The surface this nanobody covers on human phosphomannomutase 1 is mostly helical, with a short stretch of loop. It offers a patch of leucines and aromatic rings alongside several charged side chains.

Target sequence: AVTAQAARRKERVLCLFDVDGTLTPARQKIDPEVAAFLQKLRSRVQIGVVGGSDYCKIAEQLGDGDEVIEKFDYVFAENGTVQYKHGRLLSKQTIQNHLGEELLQDLINFCLSYMALLRLPKKRGTFIEFRNGMLNISPIGRSCTLEERIEFSELDKKEKIREKFVEALKTEFAGKGLRFSRGGMISFDVFPEGWDKRYCLDSLDQDSFDTIHFFGNETSPGGNDFEIFADPRTVGHSVVSPQDTVQRCREIFFPETAHEA

Starting nanobody: QLQLVESGGGLVQPGGSLRLSCEASGFPFRSLIMGWYRQAPGKQRELVAFIDTDGSTTYADSVKGRFTISRDNAKNTVYLQMNSLRPEDTAIYYCATGVFRPGRTESTNSYWGKGTPVTVSS

Co-folded model of the target and the binder:
């Protein structure tokens, strides 16, 4: 008399969220009501976050310091090169260990040589920022003022300065396993193939989830969520706000109360 | 370090031809925009021709139809073929380069050669 119910197996489901624009307004703290909903959601599925920012920034946005590793089953900082599972730090990967020092210096030296040949109306400083998972390359330099960054951005739209720089890099380092993405108004990022947010999915393979839902707000081509959103290992959801994220999760996981006001 | 070495200048009779060469070293040549400029005695340096990384060219009006700029990426060299030379073409010819040129003035080039003199005289 219980055979049909006894035959159903427990499905292992993860909901994986981008941070900025998906759980929080950009660069702001999570709304307490969104945080409370996530804890309710955690009663039915496991929850995780993946962001491009370092751990400290993600932790600040999603709580008070290490509360984030208590509130989420999975925390992936720097696109997953820093991994926490169930409150334990499991991995920290770096571009120098992955690329090796020889390729890394060839890449850095090419960028410096290219920028020495790039004459702009203004140049400042901090042209290469070395991060764990990427190099951030800024032709004008990150130390520029807001006015100077706007001026460069307008020139760049017309003259394709960053685009031509990236094309030169693609040519010079063809076959070396490097990827490039735009970094806002004045920079671009250089990182190993596969080190976008999909990097966290490689780690999650060993956790044997039946379904991984991904929620993100920059899911069109060129956006920082595109690759993980489109990856066949996820069921991707494009959202426009933290409130939209909550509503989508209510519809999927709490259908009996989805219209409850 | 980036270096530009011009060659091929000299004395030539009006109506004659010369081919200038500029070999670049110290940076991937495919990524360089290459140009020729000239400076006659008592005059400002002026653009003669340039060639972009995609092979597109621009010429000063005074040389259109007579001069041809070309590049050979395998030899890291840009050429200026100068035909139907006139006495007013007498100048020192400079090779110049960069990776971006927001204008076409000499102030936007990052590196210059030492120049090769061309004299067109009977």
């Amino acid at each position: 008399a219980v055979t049909a119910q006894a035959a159903r197996r427990k499905e292992r489901v993860l909901c994986l969220f981008d941070v900025d624009g998906t759980l929080t307004p950009a660069r702001q703290k999570i709304d307490p009501e969104v945080a409370a909903f996530l804890q309710k959601l955690r009663s039915r599925v496991q929850i995780g976050v993946v962001g491009g920012s370092d751990y400290c920034k993600i932790a600040e946005q999603l709580g008070d310091g290490d509360e984030v590793i208590e509130k989420f089953d999975y925390v992936f900082a720097e696109n997953g090169t820093v991994q926490y599972k169930h409150g334990r730090l499991l991995s920290k990967q770096t571009i120098q260990n992955h690329l090796g020092e020889e390729l890394l210096q060839d890449l850095i030296n090419f960028c410096l040589s290219y920028m020495a040949l790039l004459r702009l109306p203004k140049k400042r400083g901090t042209f290469i920022e070395f991060r764990n998972g990427m190099l951030n390359i800024s032709p004008i330099g990150r130390s520029c003022t807001l006015e100077e960054r706007i001026e460069f951005s307008e020139l760049d739209k017309k003259e394709k300065i960053r685009e031509k720089f990236v094309e030169a890099l693609k040519t010079e380092f063809a076959g070396k396993g490097l990827r490039f993405s735009r970094g806002g108004m004045i920079s671009f990022d250089v990182f190993p193939e596969g080190w976008d947010k999909r990097y966290c999915l490689d780690s999650l393979d060993q956790d044997s989830f039946d379904t991984i839902h991904f929620f993100g707000n920059e899911t069109s081509p060129g956006g920082n969520d595109f690759e993980i959103f489109a990856d066949p290992r996820t069921v991707g959801h494009s959202v426009v706000s933290p409130q939209d994220t909550v509503q989508r999760c209510r519809e999927i996981f709490f259908p009996e109360t989805a219209h409850e006001a | 370090q980036l270096q530009l070495v011009e060659s091929g200048g000299g004395l030539v009779q009006p109506g004659g031809s010369l081919r200038l060469s500029c070999e670049a070293s110290g940076f991937p040549f495919r990524s360089l925009i290459m140009g020729w400029y000239r400076q006659a005695p008592g005059k400002q340096r002026e653009l003669v021709a340039f060639i972009d990384t995609d092979g597109s060219t621009t010429y000063a009006d005074s040389v259109k139809g007579r001069f041809t700029i070309s590049r050979d990426n395998a030899k890291n060299t840009v050429y200026l073929q100068m035909n139907s030379l006139r006495p007013e073409d007498t100048a020192i010819y400079y090779c110049a380069t960069g990776v971006f040129r927001p204008g076409r003035t000499e102030s936007t080039n990052s590196y210059w050669g030492k120049g090769t003199p061309v004299t067109v005289s009977s």

All structures and effects on binding described here are computed predictions, not laboratory measurements. Residues are numbered sequentially along each chain, not by an antibody scheme. Each variant is compared with the incumbent, the best design so far.

Q: The binder's Pro28, in CDR1, rests against target Phe110. How does predicted binding shift, if at all, with P28Y?

A: It shifts downward, and the starting design stays. The variant has no reliable pose from which to read contacts. Proline may help hold CDR1 in shape.

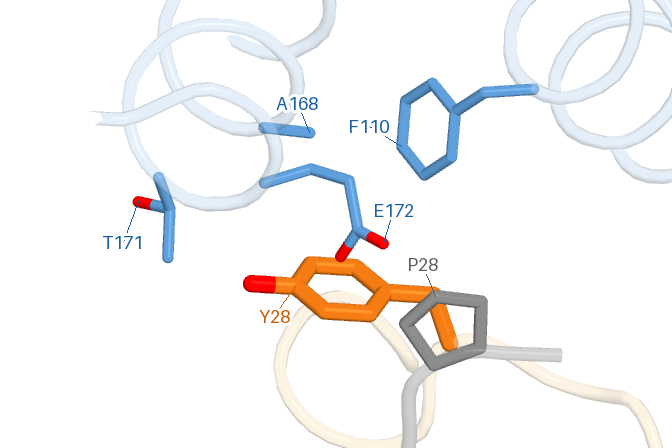
P28Y overlaid on the earlier pose, with the old side chain gray, the new one orange, and target Phe110, Ala168, Thr171 and Glu172 blue. Here and below, any dashes link polar atoms that lie close in one sampled model; the text counts only contacts that most of the models share.

Q: Ser31, also in CDR1, only grazes target Ala168. Is S31Y predicted to help, hurt or be neutral?

A: It helps in the prediction, and the variant becomes the incumbent. Tyr31 lies against target Phe110, Ala168, Thr171 and Glu172 and hydrogen-bonds to that glutamate, while binder Pro28 loses its packing on Phe110. The ring probably fills space that serine cannot reach, with its hydroxyl suited to the acidic neighbour.

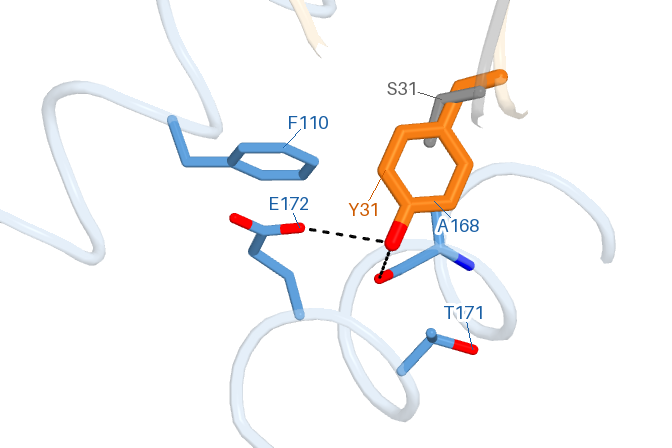
S31Y beside target Phe110, Ala168, Thr171 and Glu172.

Q: Asp52 in CDR2 forms a salt bridge with target Lys164. Is the expected effect of D52Y on affinity enhancing, neutral or detrimental?

A: Strongly detrimental, as modelled, and no dependable pose emerges. Losing the charge pair and adding a bulky ring could both contribute.

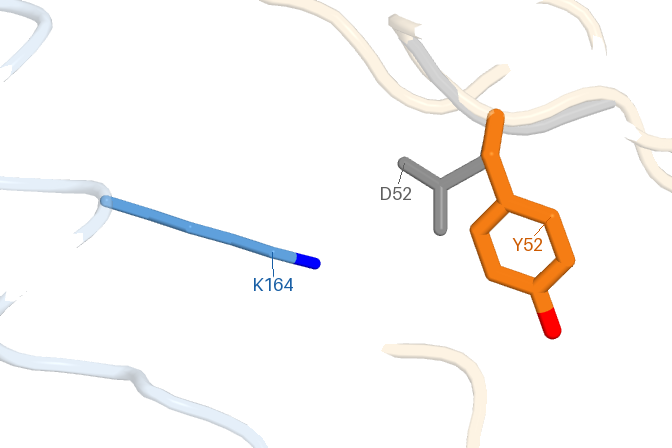
D52Y overlaid on the earlier pose, near target Lys164.

Q: The binder's Tyr31 touches target Phe110, Ala168 and Thr171 and hydrogen-bonds to Glu172. Is Y31K predicted to be a stronger binder?

A: No, it is predicted to be far weaker, and its placement is uncertain. Lysine could in principle pair with the glutamate, but a flexible chain seems a poor replacement for a broad ring.

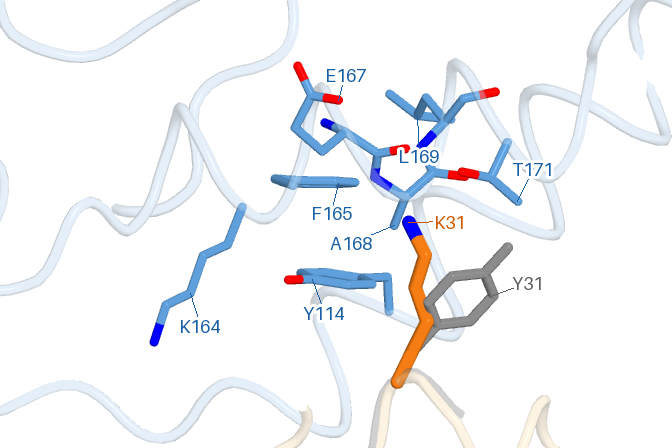
Y31K overlaid on the earlier pose, among target residues including Tyr114, Lys164, Ala168 and Thr171.

Q: Phe27 in CDR1 nestles against target Phe110, Ser113, Tyr114 and Leu117. Would F27V tighten or loosen the modelled grip?

A: Loosen it greatly, leaving no trustworthy pose. Valine is still hydrophobic but is probably too short to span this patch.

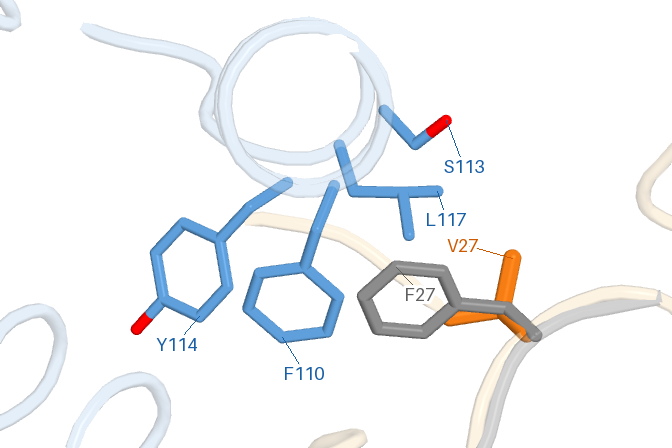
F27V overlaid on the earlier pose, facing target Phe110, Ser113, Tyr114 and Leu117.

Q: Phe100 in CDR3 contacts target Leu118, Leu155, Glu159 and Ile161. Which way, if any, does computed binding shift with F100D?

A: Sharply downward, and the binder cannot be placed with confidence. Aspartate would put a negative charge among nonpolar side chains and near target Glu159, a likely penalty on both counts.

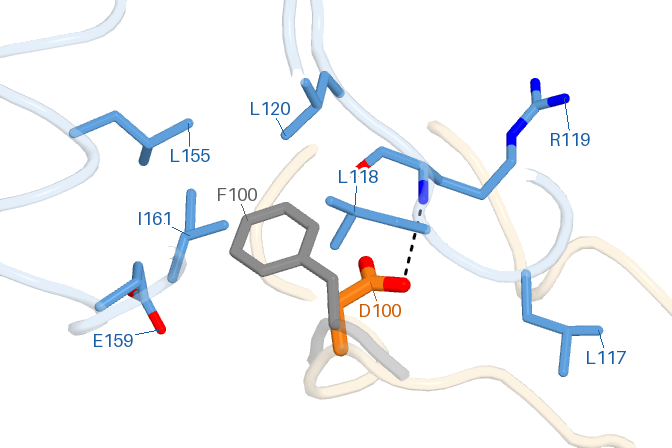
F100D with target residues including Leu118, Leu155, Glu159 and Ile161.

Q: F27E replaces the binder ring that meets target Phe110, Ser113, Tyr114 and Leu117. Does it help, hurt or leave predicted binding alone?

A: It hurts badly, with no convincing pose. Burying a carboxylate against this largely nonpolar surface would presumably cost it favorable contact with water.

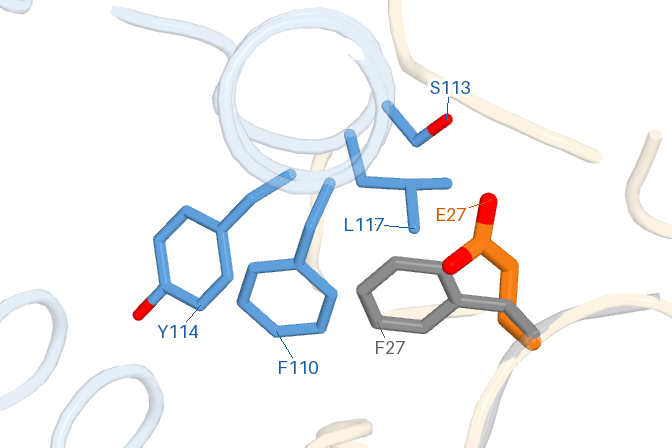
F27E overlaid on the earlier pose, by target Phe110, Ser113, Tyr114 and Leu117.

Q: In the incumbent, Pro28 merely brushes target Glu172. Is P28Q enhancing, neutral or detrimental for predicted affinity?

A: Detrimental by a wide margin, and the pose is unresolved. So faint a contact does not explain the loss. With tyrosine also faring poorly here, proline's constraint on the backbone may be what matters.

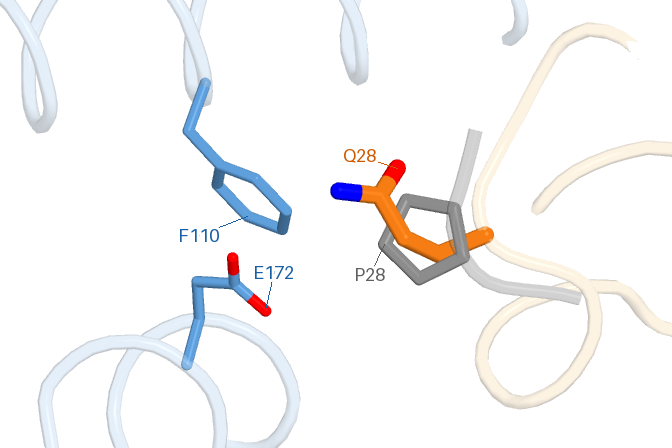
P28Q near target Phe110 and Glu172.

Q: Y31N puts a small amide in place of the binder ring lying along target Phe110, Ala168, Thr171 and Glu172. Is this variant expected to bind more strongly?

A: No, much weaker binding is expected, without a reliable pose. Asparagine can form hydrogen bonds but, like serine, probably lacks the reach and packing surface of tyrosine.

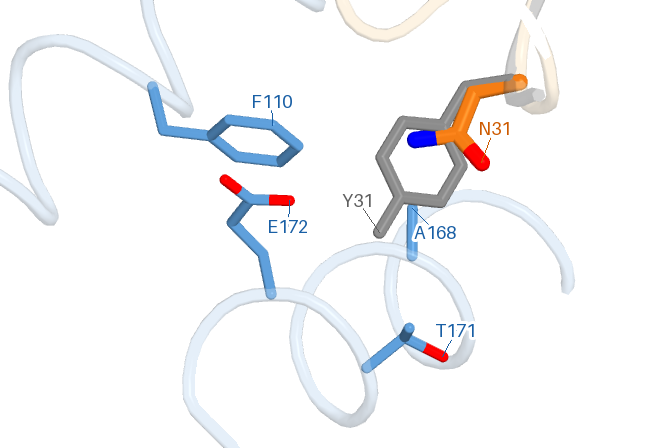
Y31N overlaid on the earlier pose, next to target Phe110, Ala168, Thr171 and Glu172.

Q: The binder's Ser110, in CDR3, touches target Leu117 and hydrogen-bonds to its backbone. Would S110A tighten or loosen the predicted grip?

A: Tighten it, making S31Y/S110A the incumbent. Ala110 keeps the Leu117 contact without the hydrogen bond, and Arg30 in CDR1 gains a salt bridge to target Glu172. A methyl group may suit the leucine better than a hydroxyl does, and the distant gain suggests that the binder settles a little differently.

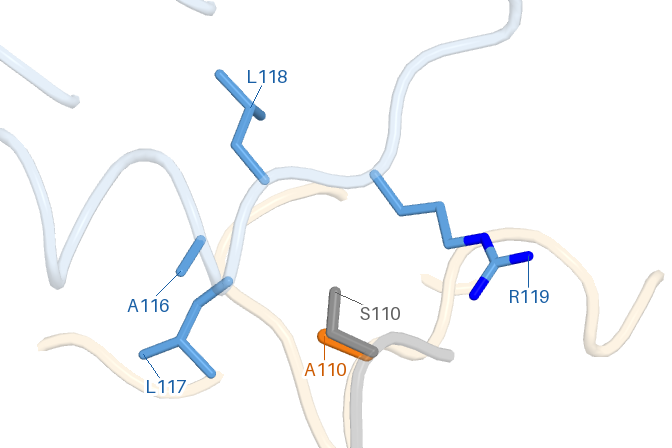
S110A beside target Ala116, Leu117, Leu118 and Arg119.

Q: Binder Phe27 still sits against target Phe110, Ser113, Tyr114 and Leu117. How does modelled binding shift, if at all, with F27T?

A: Steeply downward, with no secure pose. Threonine, valine and glutamate differ in polarity yet all fare badly, which points to the missing aromatic ring as the common cause.

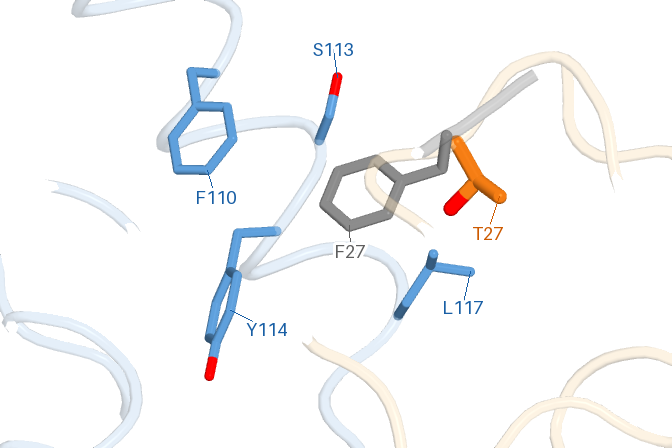
F27T with target Phe110, Ser113, Tyr114 and Leu117.

Q: Val99 in CDR3 presses against target Tyr114, Leu117 and Leu118 and shares a backbone-to-backbone hydrogen bond with Leu117. How does V99S rate in the prediction: helpful, harmful or neutral?

A: Very harmful, and the binder's position becomes uncertain. Serine could make the same backbone bond, so the likelier loss is valine's hydrophobic packing, which may also shield that bond from water.

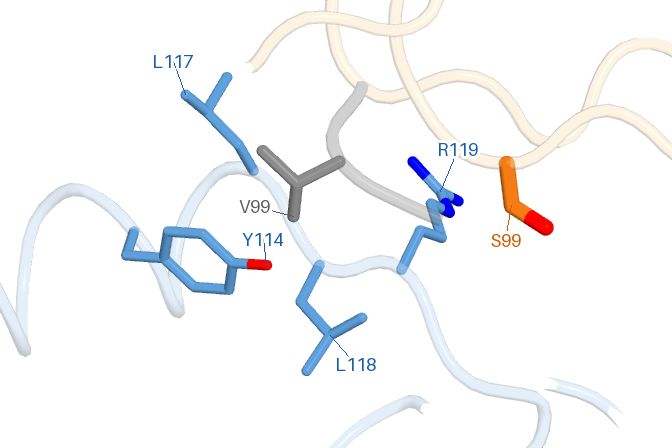
V99S overlaid on the earlier pose, against target Tyr114, Leu117, Leu118 and Arg119.

Q: The binder's Ala110 leans on target Leu117. Is the computed effect of A110F on affinity enhancing, neutral or detrimental?

A: Detrimental, so alanine stays. The new ring finds no consistent contact with the target, and binder Ser107 loses its backbone hydrogen bond to target Arg119. Phenylalanine may be too large to fit without disturbing CDR3.

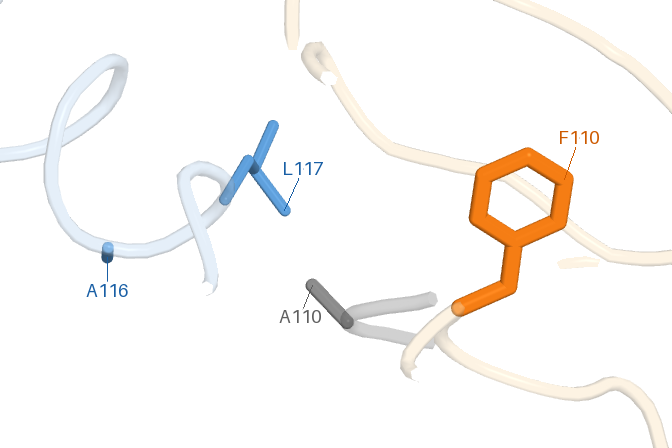
A110F near target Ala116 and Leu117.

Q: F100Y adds a hydroxyl to the binder ring that contacts target Leu118, Leu155, Glu159 and Ile161. Is the variant a stronger binder in the prediction?

A: No, it is predicted to bind about as well, and the incumbent stands. Tyr100 touches the same residues, so the hydroxyl appears to be tolerated without adding anything.

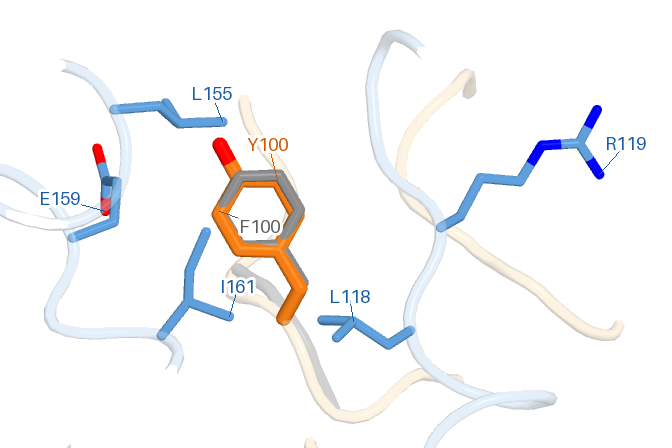
F100Y among target Leu118, Arg119, Leu155, Glu159 and Ile161.

Q: F100G removes that same side chain from its place against target Leu118, Leu155, Glu159 and Ile161. Would the modelled grip tighten or loosen?

A: It tightens, and F100G joins the incumbent. Gly100 only skims target Tyr114, Leu118, Glu159, Ile161 and Lys164, but binder Arg101 now packs against Leu118 and hydrogen-bonds to the backbone of target Arg119. Meanwhile, binder Asp52 loses its salt bridge to Lys164, Ser107 its bond to Arg119, and Tyr111 its contact with target Leu117.

Glycine's flexibility plausibly lets CDR3 rearrange and bring Arg101 into play. The ring thus seems dispensable, and aspartate's trouble more likely comes from its charge.

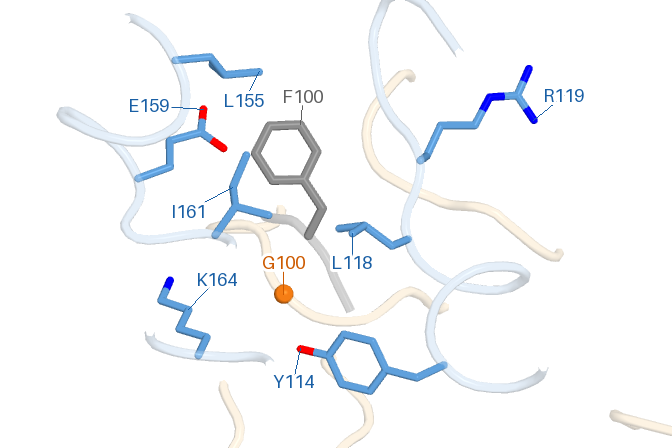
F100G with target residues including Tyr114, Leu118, Arg119, Glu159 and Ile161.

Q: A110I enlarges the binder alanine that touches target Leu117. Does predicted binding shift, and which way?

A: It shifts downward, so the substitution is dropped. Ile110 contacts target Arg119 instead. Binder Asp52 regains its salt bridge to target Lys164, but binder Arg101 loses its hold on target Leu118 and Arg119, as does binder Pro102 on target Glu159. As with phenylalanine, extra bulk probably displaces the loop.

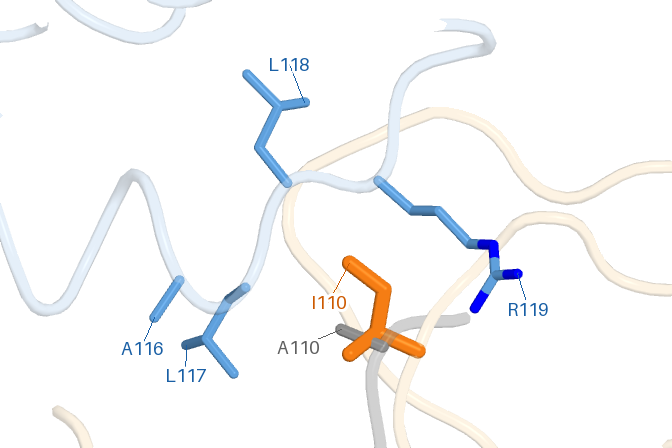
A110I beside target Ala116, Leu117, Leu118 and Arg119.

The best design overall is S31Y/F100G/S110A. It is predicted to bind far better than the start, with moderate confidence in the modelled interface.

Final sequence: QLQLVESGGGLVQPGGSLRLSCEASGFPFRYLIMGWYRQAPGKQRELVAFIDTDGSTTYADSVKGRFTISRDNAKNTVYLQMNSLRPEDTAIYYCATGVGRPGRTESTNAYWGKGTPVTVSS

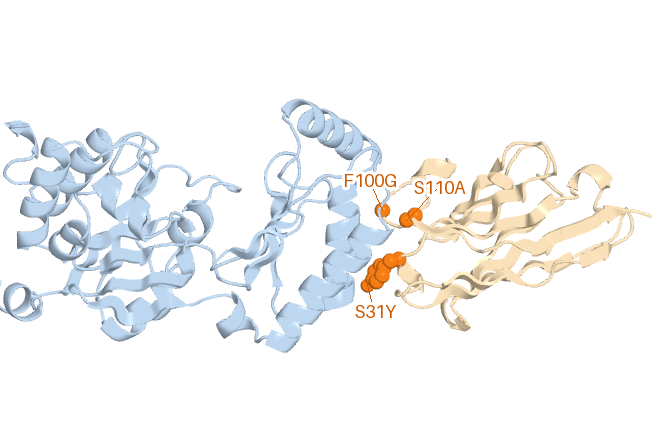
The whole final complex, with the target pale blue, the binder pale orange and the S31Y/F100G/S110A positions as orange spheres.

Q: What does this target want from a binder?

A: In CDR1, the predictions favor aromatic rings: Phe27 on the patch around target Phe110, Tyr114 and Leu117, and Tyr31 reaching target Glu172, which also pairs with binder Arg30. They favor keeping Pro28 despite its scant contact.

In CDR3, they favor hydrophobic Val99 and small Ala110, which join framework Leu2 around target Leu117. Glycine does best at binder position 100, although an aromatic ring is tolerated. In the final design, neighbouring Arg101 engages target Leu118 and Arg119 and forms a salt bridge with target Glu159, which binder Pro102 also touches.

The predictions argue against giving up the binder's rings at 27 and 31, and against serine at 99, a negative charge at 100, tyrosine at 52 and bulk at 110.